# Nanobody mutations against an Actinomycetota peptidyl-prolyl cis-trans isomerase

Target, a peptidyl-prolyl cis-trans isomerase from Actinomycetota: MEAVSATSGQKPEIEFPDGPPPADLVITDLVVGDGAEAVPGGTVEVHYVGVEFDTGDEFDSSWGRGESIEFPLRGLIQGWQDGIPGMRVGGRRQLVIPPEQAYGPAGGGHRLSGKTLIFVIDLLATR

Starting nanobody, numbered sequentially along the chain: QVQLQESGGGLVQAGGSLRLSCAASGNTYGLADMGWYRQAPGKEREFVAAIFLGGGTDYADSVKGRFTISRDNAKNTVYLQMNSLKPEDTAVYYCASLGFKYWGQGTQVTVSS

The two are predicted to dock like this:
Amino acid sequence: MEAVSATSGQKPEIEFPDGPPPADLVITDLVVGDGAEAVPGGTVEVHYVGVEFDTGDEFDSSWGRGESIEFPLRGLIQGWQDGIPGMRVGGRRQLVIPPEQAYGPAGGGHRLSGKTLIFVIDLLATR
Amino acid sequence: QVQLQESGGGLVQAGGSLRLSCAASGNTYGLADMGWYRQAPGKEREFVAAIFLGGGTDYADSVKGRFTISRDNAKNTVYLQMNSLKPEDTAVYYCASLGFKYWGQGTQVTVSS
Repeated sequence: MEAVSATSGQKPEIEFPDGPPPADLVITDLVVGDGAEAVPGGTVEVHYVGVEFDTGDEFDSSWGRGESIEFPLRGLIQGWQDGIPGMRVGGRRQLVIPPEQAYGPAGGGHRLSGKTLIFVIDLLATR
Repeated sequence: QVQLQESGGGLVQAGGSLRLSCAASGNTYGLADMGWYRQAPGKEREFVAAIFLGGGTDYADSVKGRFTISRDNAKNTVYLQMNSLKPEDTAVYYCASLGFKYWGQGTQVTVSS
């Protein structure tokens, strides 16, 4: 009971695997939702947190403001565009996103260039 | 096609402030993650600041504490507030999408001593 409540509606704690980052996008459903299904090119309303794989440092989150974010998938990084479709409202999904589907190879200038990222995403609505 | 248009550049005395704006147009979905880069004469383009969809930010060390990036998602507009400007901040400033490699045309900032 408390675990379900802590998983739904609360910022997740991200568990980091040992070893090197995966070469390809890894999609893991932490909670399978039963609502509307996100489709390619759709619009999603989410809560999420993003951290760097290597350090665990958080670089972005919707949880800090307490407001969900609605945004079309086409405007989000490729790893979200590839990794969110199939997710259902009420679900929580973890994505481990290689740089090629995130912010590109090293040398882009900002700290996330060349980085593998971990996102945990709660899908609140989709259309 | 996505088009990015910077504005707000100009000539300013050292110690002064400017606010740059970047408006995105020509897309049907907007862009989530945005940043500012700059290029001084004879130098390579360098990163200045980034803002992510959820409001997380990143800054080059040379501008931390002086520059602030922000966004207005309703207007598809990103801002760079530049305070305590120094002559070494003189450059053409470019707005860019971080994940999609779209670049603006640039706006000149000149800081006189």

All structures and binding outcomes here were predicted by computer, not measured.

Mutant 1. With isoleucine in place of Leu98 in CDR3, the binder was predicted to bind far less readily. Leucine had packed against the target's Tyr103, and isoleucine kept that contact while also reaching His110. The contacts do not explain the loss, though branching closer to the backbone may have suited this spot poorly.

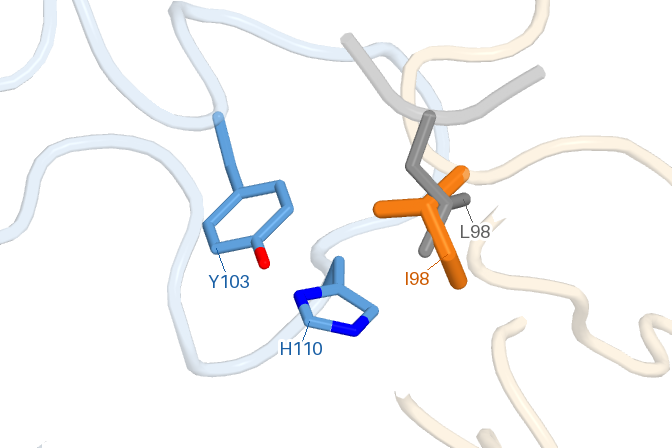
Isoleucine (orange) in place of Leu98 (gray), with the target's Tyr103 and His110 (blue). Here and below, any dashes link polar atoms that lie close in one sampled model; the text follows the consensus of the predictions, so the two can differ.

Mutant 2. The variant with threonine in place of Phe52 in CDR2 lost much of its predicted affinity. The phenyl ring had lain against the target's Phe59, Asp60, Tyr103 and Leu112, and without it no reliable complex emerged. Threonine was probably too small to span this largely hydrophobic patch.

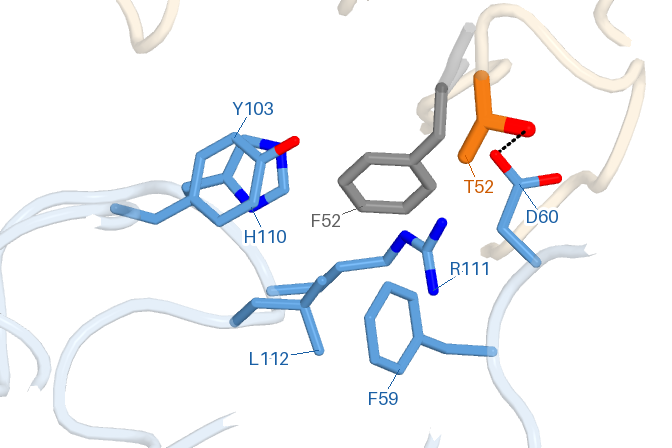
Threonine in place of Phe52, with the target's Phe59, Asp60, Tyr103 and Leu112.

Mutant 3. Aspartate in place of Phe52 and isoleucine in place of Thr57, both in CDR2, produced far looser predicted binding than the running best. The binder could not be placed with confidence. Thr57 had only grazed the target's Phe59, so the likelier cause was position 52, which lost its ring and gained a negative charge near the target's Asp60.

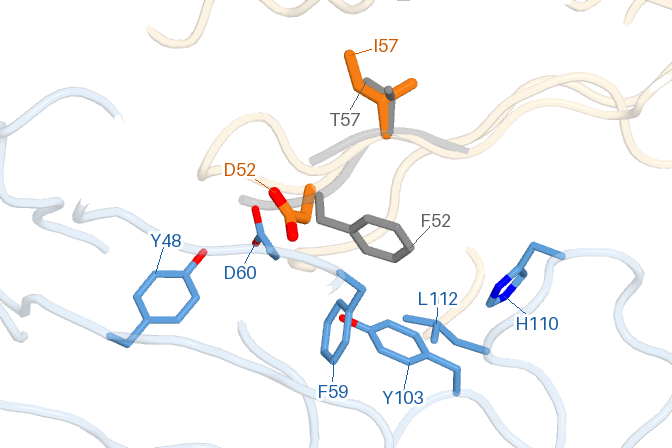
Aspartate in place of Phe52 and isoleucine in place of Thr57, laid onto the earlier pose, with the target's Phe59, Asp60 and Tyr103.

Mutant 4. When valine went in place of Gly56 in CDR2 and histidine in place of Leu98, the running best remained by far the better predicted binder. Gly56 had hydrogen-bonded through its backbone to the target's Asp60, and Leu98 had rested on Tyr103. The mutant had no dependable pose, and either mutation could have been responsible.

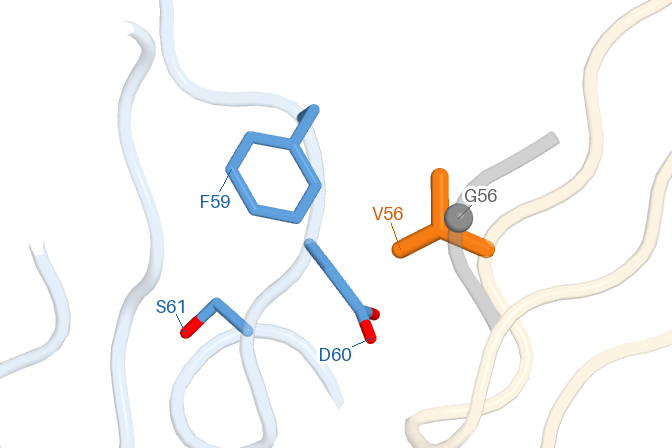
Valine in place of Gly56, with the target's Phe59, Asp60 and Ser61.

Mutant 5. Given histidine in place of Gly54 in CDR2, the binder was expected to bind much less readily. The glycine backbone had made hydrogen bonds to the target's Tyr48 and Asp60, whereas the mutant's position on the target was uncertain. A ring was probably hard to accommodate where the loop came so close.

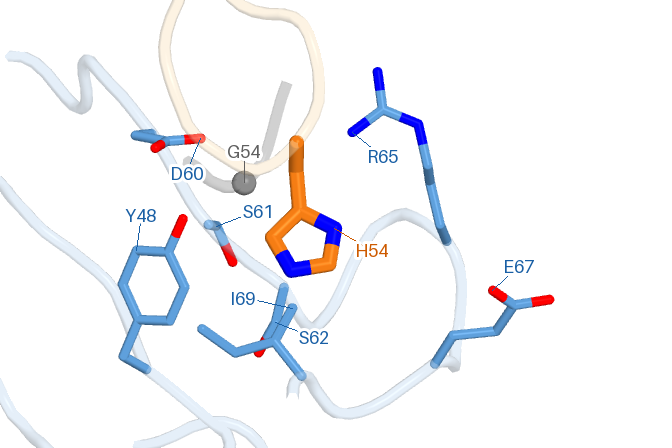
Histidine in place of Gly54, with the target's Tyr48, Asp60, Ser61 and Ile69.

Mutant 6. The CDR2 variant with tryptophan in place of Leu53 and leucine in place of Gly56 suffered a large drop in computed affinity. Leu53 had packed against the target's Ile69 and Phe71, and both original residues had made backbone hydrogen bonds to Asp60. No trustworthy complex was found. Added bulk at either position may have crowded the loop out.

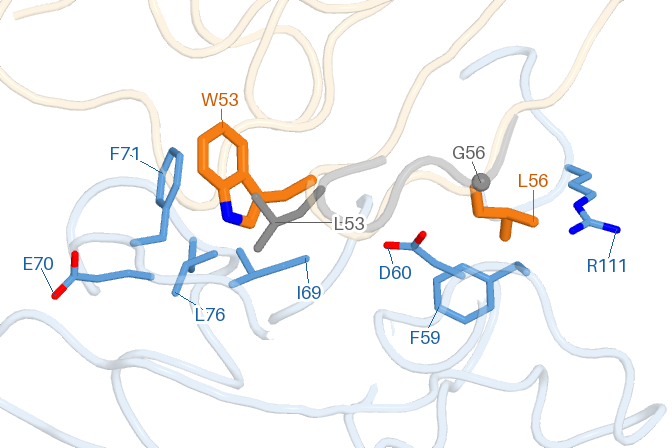
Tryptophan in place of Leu53 and leucine in place of Gly56, laid onto the earlier pose, with the target's Asp60, Ile69 and Phe71.

Mutant 7. Tyrosine in place of Gly54, compared with the running best, gave far looser modelled binding. As with histidine, the pose became unreliable, which again suggested little room for a ring beside the target's Tyr48 and Asp60.

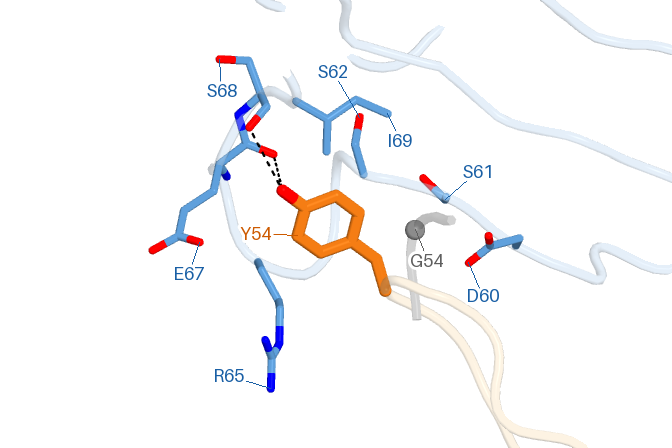
Tyrosine in place of Gly54, with the target's Asp60, Ser61, Arg65 and Ile69.

Mutant 8. With glutamate in place of Asp58 in CDR2 and arginine in place of Gly99 in CDR3, the running best stayed far ahead in predicted binding. Asp58 had lain against the target's Arg111 and hydrogen-bonded to its backbone, while Gly99 had made no lasting contact. The mutant could not be positioned reliably. Glutamate may have overreached, or arginine may have lacked space.

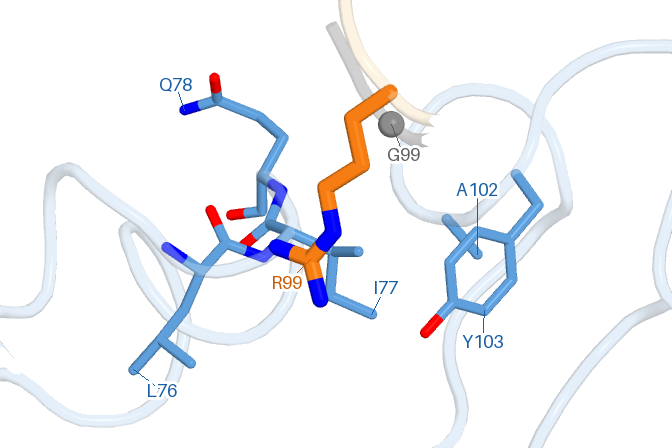
Arginine in place of Gly99, laid onto the earlier pose, with the target's Ile77, Ala102 and Tyr103.

Mutant 9. Carrying glutamate in place of Thr28 and phenylalanine in place of Asp33, both in CDR1, the binder was predicted to bind less readily. Position 28 had no stable contact before or after. Phe33 packed against the target's Tyr103 and His110 but could not make the aspartate's hydrogen bond to Tyr103. The binder's Phe52 shifted from the target's Phe59 and Tyr103 toward Arg111, and its Ala32 left the target's Phe71. The new ring had probably unsettled its neighbours.

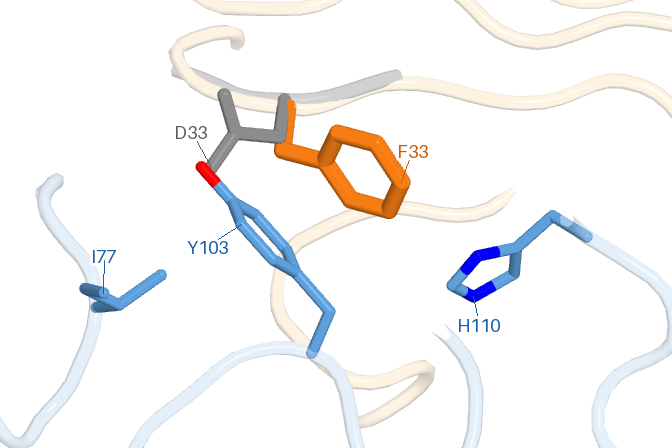
Phenylalanine in place of Asp33, with the target's Ile77, Tyr103 and His110.

Mutant 10. The variant with alanine in place of Gly30 in CDR1 and serine in place of Gly55 in CDR2 roughly kept the predicted affinity of the running best. Ala30 firmed up a faint contact with the target's Phe71, while Ser55 gave up a backbone hydrogen bond to Asp60 and only brushed it and Arg65. The binder's Leu53 gained the target's Leu76 and Trp80, but its Tyr29 and Phe52 lost Pro72 and Phe59, respectively. These changes may have cancelled out, and neither mutation was kept.

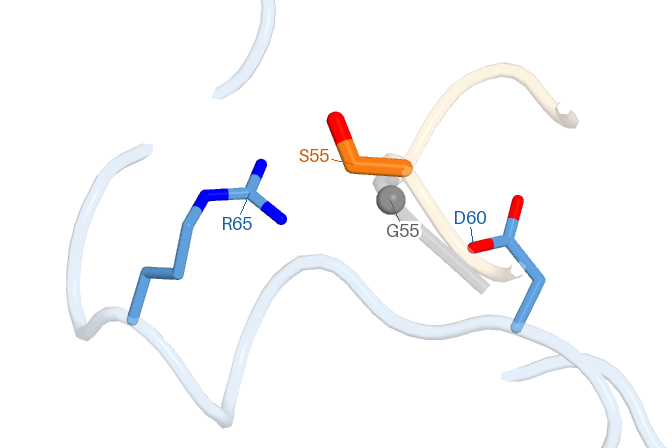
Serine in place of Gly55, with the target's Asp60 and Arg65.

Mutant 11. Phenylalanine in place of Tyr29 in CDR1 produced about equivalent computed binding. Both rings lay against the target's Pro72, Arg74 and Gly75, so the hydroxyl seemed dispensable. The binder's Phe52 lost touch with the target's Phe59 at no evident cost. The starting design remained the running best.

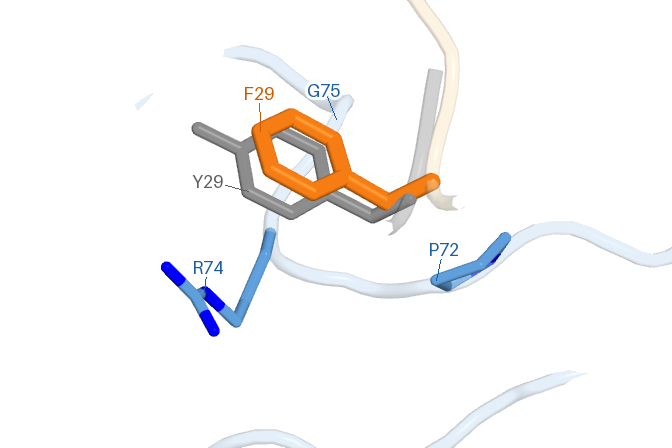
Phenylalanine in place of Tyr29, with the target's Pro72, Arg74 and Gly75.

Mutant 12. Once serine went in place of both Gly56 and Gly99, the running best was outperformed in predicted binding. Ser56 kept the backbone hydrogen bond to the target's Asp60 and added side-chain bonding and packing there. Ser99 lightly touched the target's Ala102 and Tyr103. The binder's Leu53 reached the target's Leu76 and Trp80, although its Gly55 lost the bond to Asp60. A small hydroxyl side chain suits a carboxylate, making Ser56 a plausible contributor, but neither serine was tested alone. Both were carried forward.

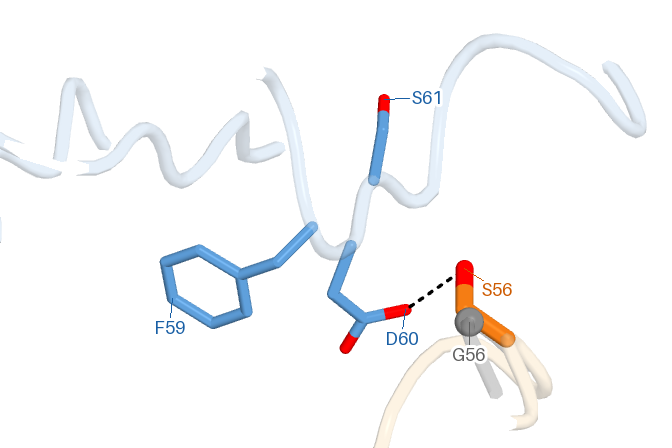
Serine in place of Gly56, with the target's Phe59, Asp60 and Ser61.

Mutant 13. With serine in place of Gly54, the binder was expected to bind more readily. Ser54 kept the backbone hydrogen bond to the target's Tyr48 and now engaged Asp60 through its side chain. The binder's Leu53 and Ser56 lost their backbone bonds to Asp60, and Ser56 its packing there. Serine was apparently small enough to fit where the rings had not, while offering the carboxylate a partner. This became the running best.

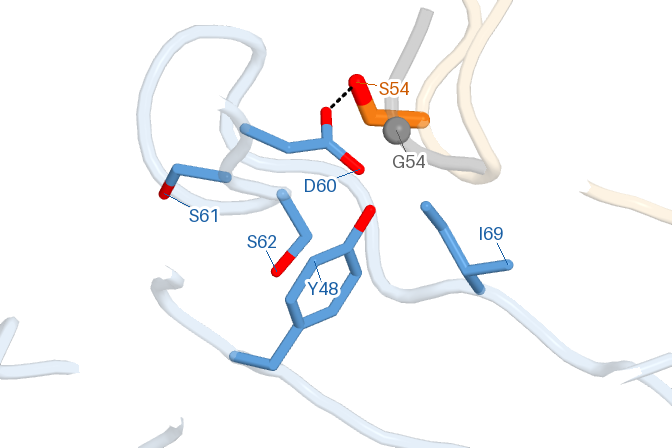
Serine in place of Gly54, with the target's Tyr48, Asp60 and Ser61.

Mutant 14. The variant with glycine in place of Phe100 in CDR3 gained predicted affinity. The ring had leaned on the target's Gly108, and glycine made no persistent contact. The contacts do not account for the gain, though removing the ring may have let the binder settle more comfortably. The mutation joined the serines in the running best.

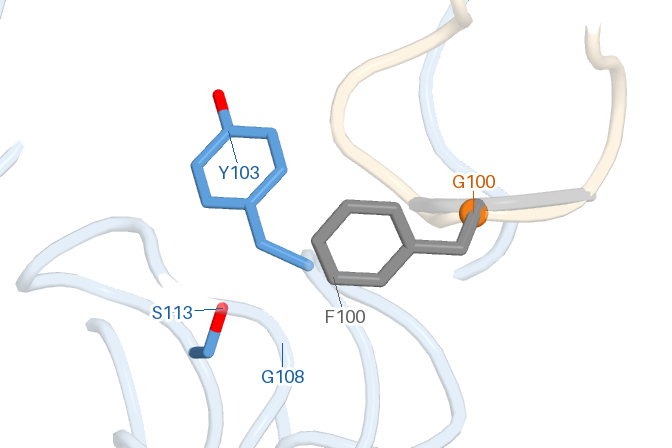
Glycine in place of Phe100, with the target's Tyr103, Gly108 and Ser113.

Mutant 15. Phenylalanine in place of Tyr29 and proline in place of Leu53 produced far looser predicted binding than the running best. There, Leu53 had packed among the target's Tyr48, Ile69, Phe71, Leu76 and Trp80, with its backbone bond to Asp60 restored. Proline, which is shorter and has no amide hydrogen, kept only Phe71, and Phe29 merely skimmed Pro72. The binder's Ala32, Phe52 and Ser54 also lost contacts with the target's Gly75, Tyr103 and Tyr48, respectively. Since Phe29 alone had been tolerated earlier, proline was the likely cause.

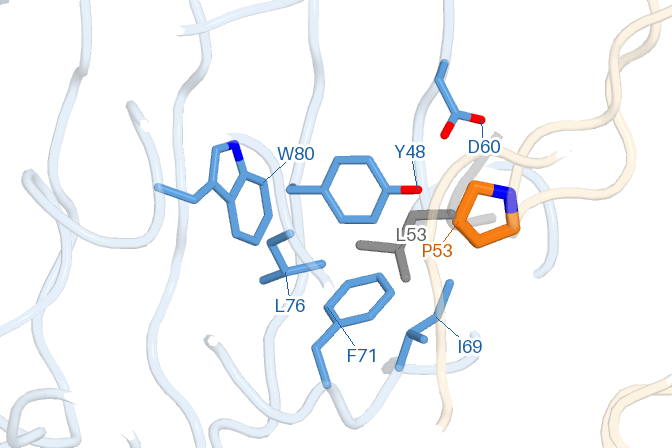
Proline in place of Leu53, with the target's Tyr48, Ile69, Phe71, Leu76 and Trp80.

Mutant 16. When phenylalanine went in place of Leu31 in CDR1 and histidine in place of Ser54, the running best remained much the better modelled binder. Phe31 packed against the target's Gly75, which leucine had only grazed. His54 still hydrogen-bonded to the target's Tyr48 and Asp60, but traded serine's bond to the Ser61 backbone for packing against Asp60 and Ser61. The binder's Phe52 came away from the target's Phe59 and Asp60, and its Asp58 lost a salt bridge to Arg111. Crowding at position 54 would agree with the earlier ring mutants, though Phe31 may have contributed.

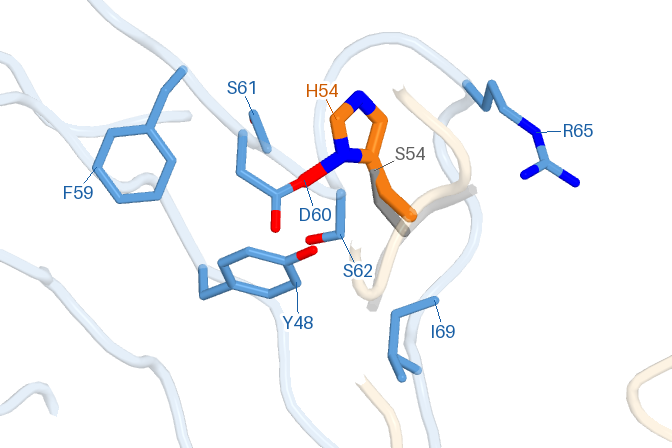
Histidine in place of Ser54, with the target's Tyr48, Asp60 and Ser61.

Mutant 17. Given valine in place of Phe52, the binder was predicted to bind less readily. The ring had spanned the target's Phe59, Asp60, Tyr103, His110 and Leu112, but valine reached only Asp60. The binder's Ser56 also lost its hydrogen bond to Asp60. The binder's Asp33 no longer sat near that like charge, but any relief was insufficient. Hydrophobicity alone apparently could not replace the ring's breadth.

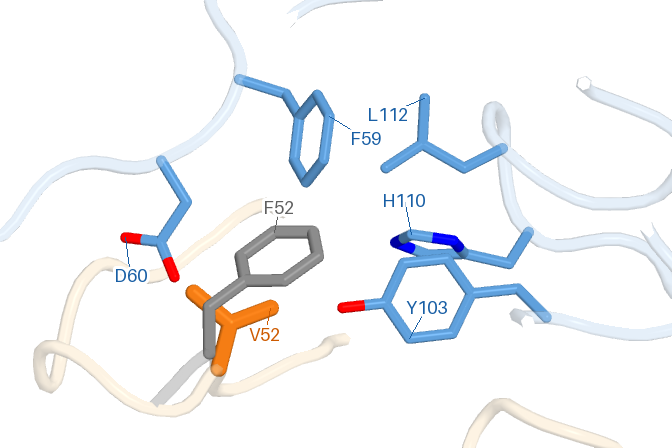
Valine in place of Phe52, with the target's Phe59, Asp60, Tyr103, His110 and Leu112.

The best design overall was mutant 14, with serine in place of Gly54, Gly56 and Gly99, and glycine in place of Phe100. It had a confidently modelled interface and was predicted to bind far better than the starting nanobody.

Its sequence: QVQLQESGGGLVQAGGSLRLSCAASGNTYGLADMGWYRQAPGKEREFVAAIFLSGSTDYADSVKGRFTISRDNAKNTVYLQMNSLKPEDTAVYYCASLSGKYWGQGTQVTVSS

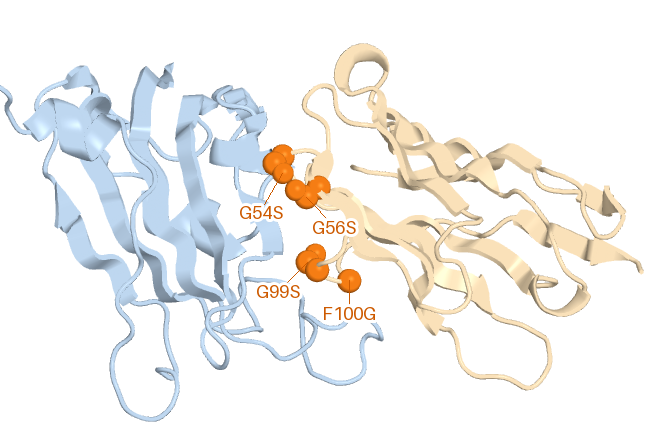
The whole final complex, with the target in pale blue, the binder in pale orange and the side chains that differ from the start as orange spheres.

Against this target, the predictions favored an interface centred on CDR2. Binder position 52 needed a broad ring across the target's Phe59, Tyr103, His110 and Leu112, and position 53 was well served by leucine among Tyr48, Ile69, Phe71, Leu76 and Trp80. Small hydrogen-bonding side chains suited the target's Asp60, with serine supported directly at binder position 54 and as part of a pair at 56.

Around this core, the favored binder kept Asp33 and Leu98 against the target's Tyr103, Asp58 paired with the target's Arg111, and framework Phe47 on the target's Gly109 and His110. Its Ala32 met the target's Phe71 and Gly75. Either tyrosine or phenylalanine served at position 29, and glycine was preferred to phenylalanine at 100.

The predictions argued against smaller side chains at binder position 52, rings at 54 and isoleucine at 98. Proline or tryptophan at 53, valine or leucine at 56 and phenylalanine at 33 also looked best avoided, although each was tested only alongside another mutation.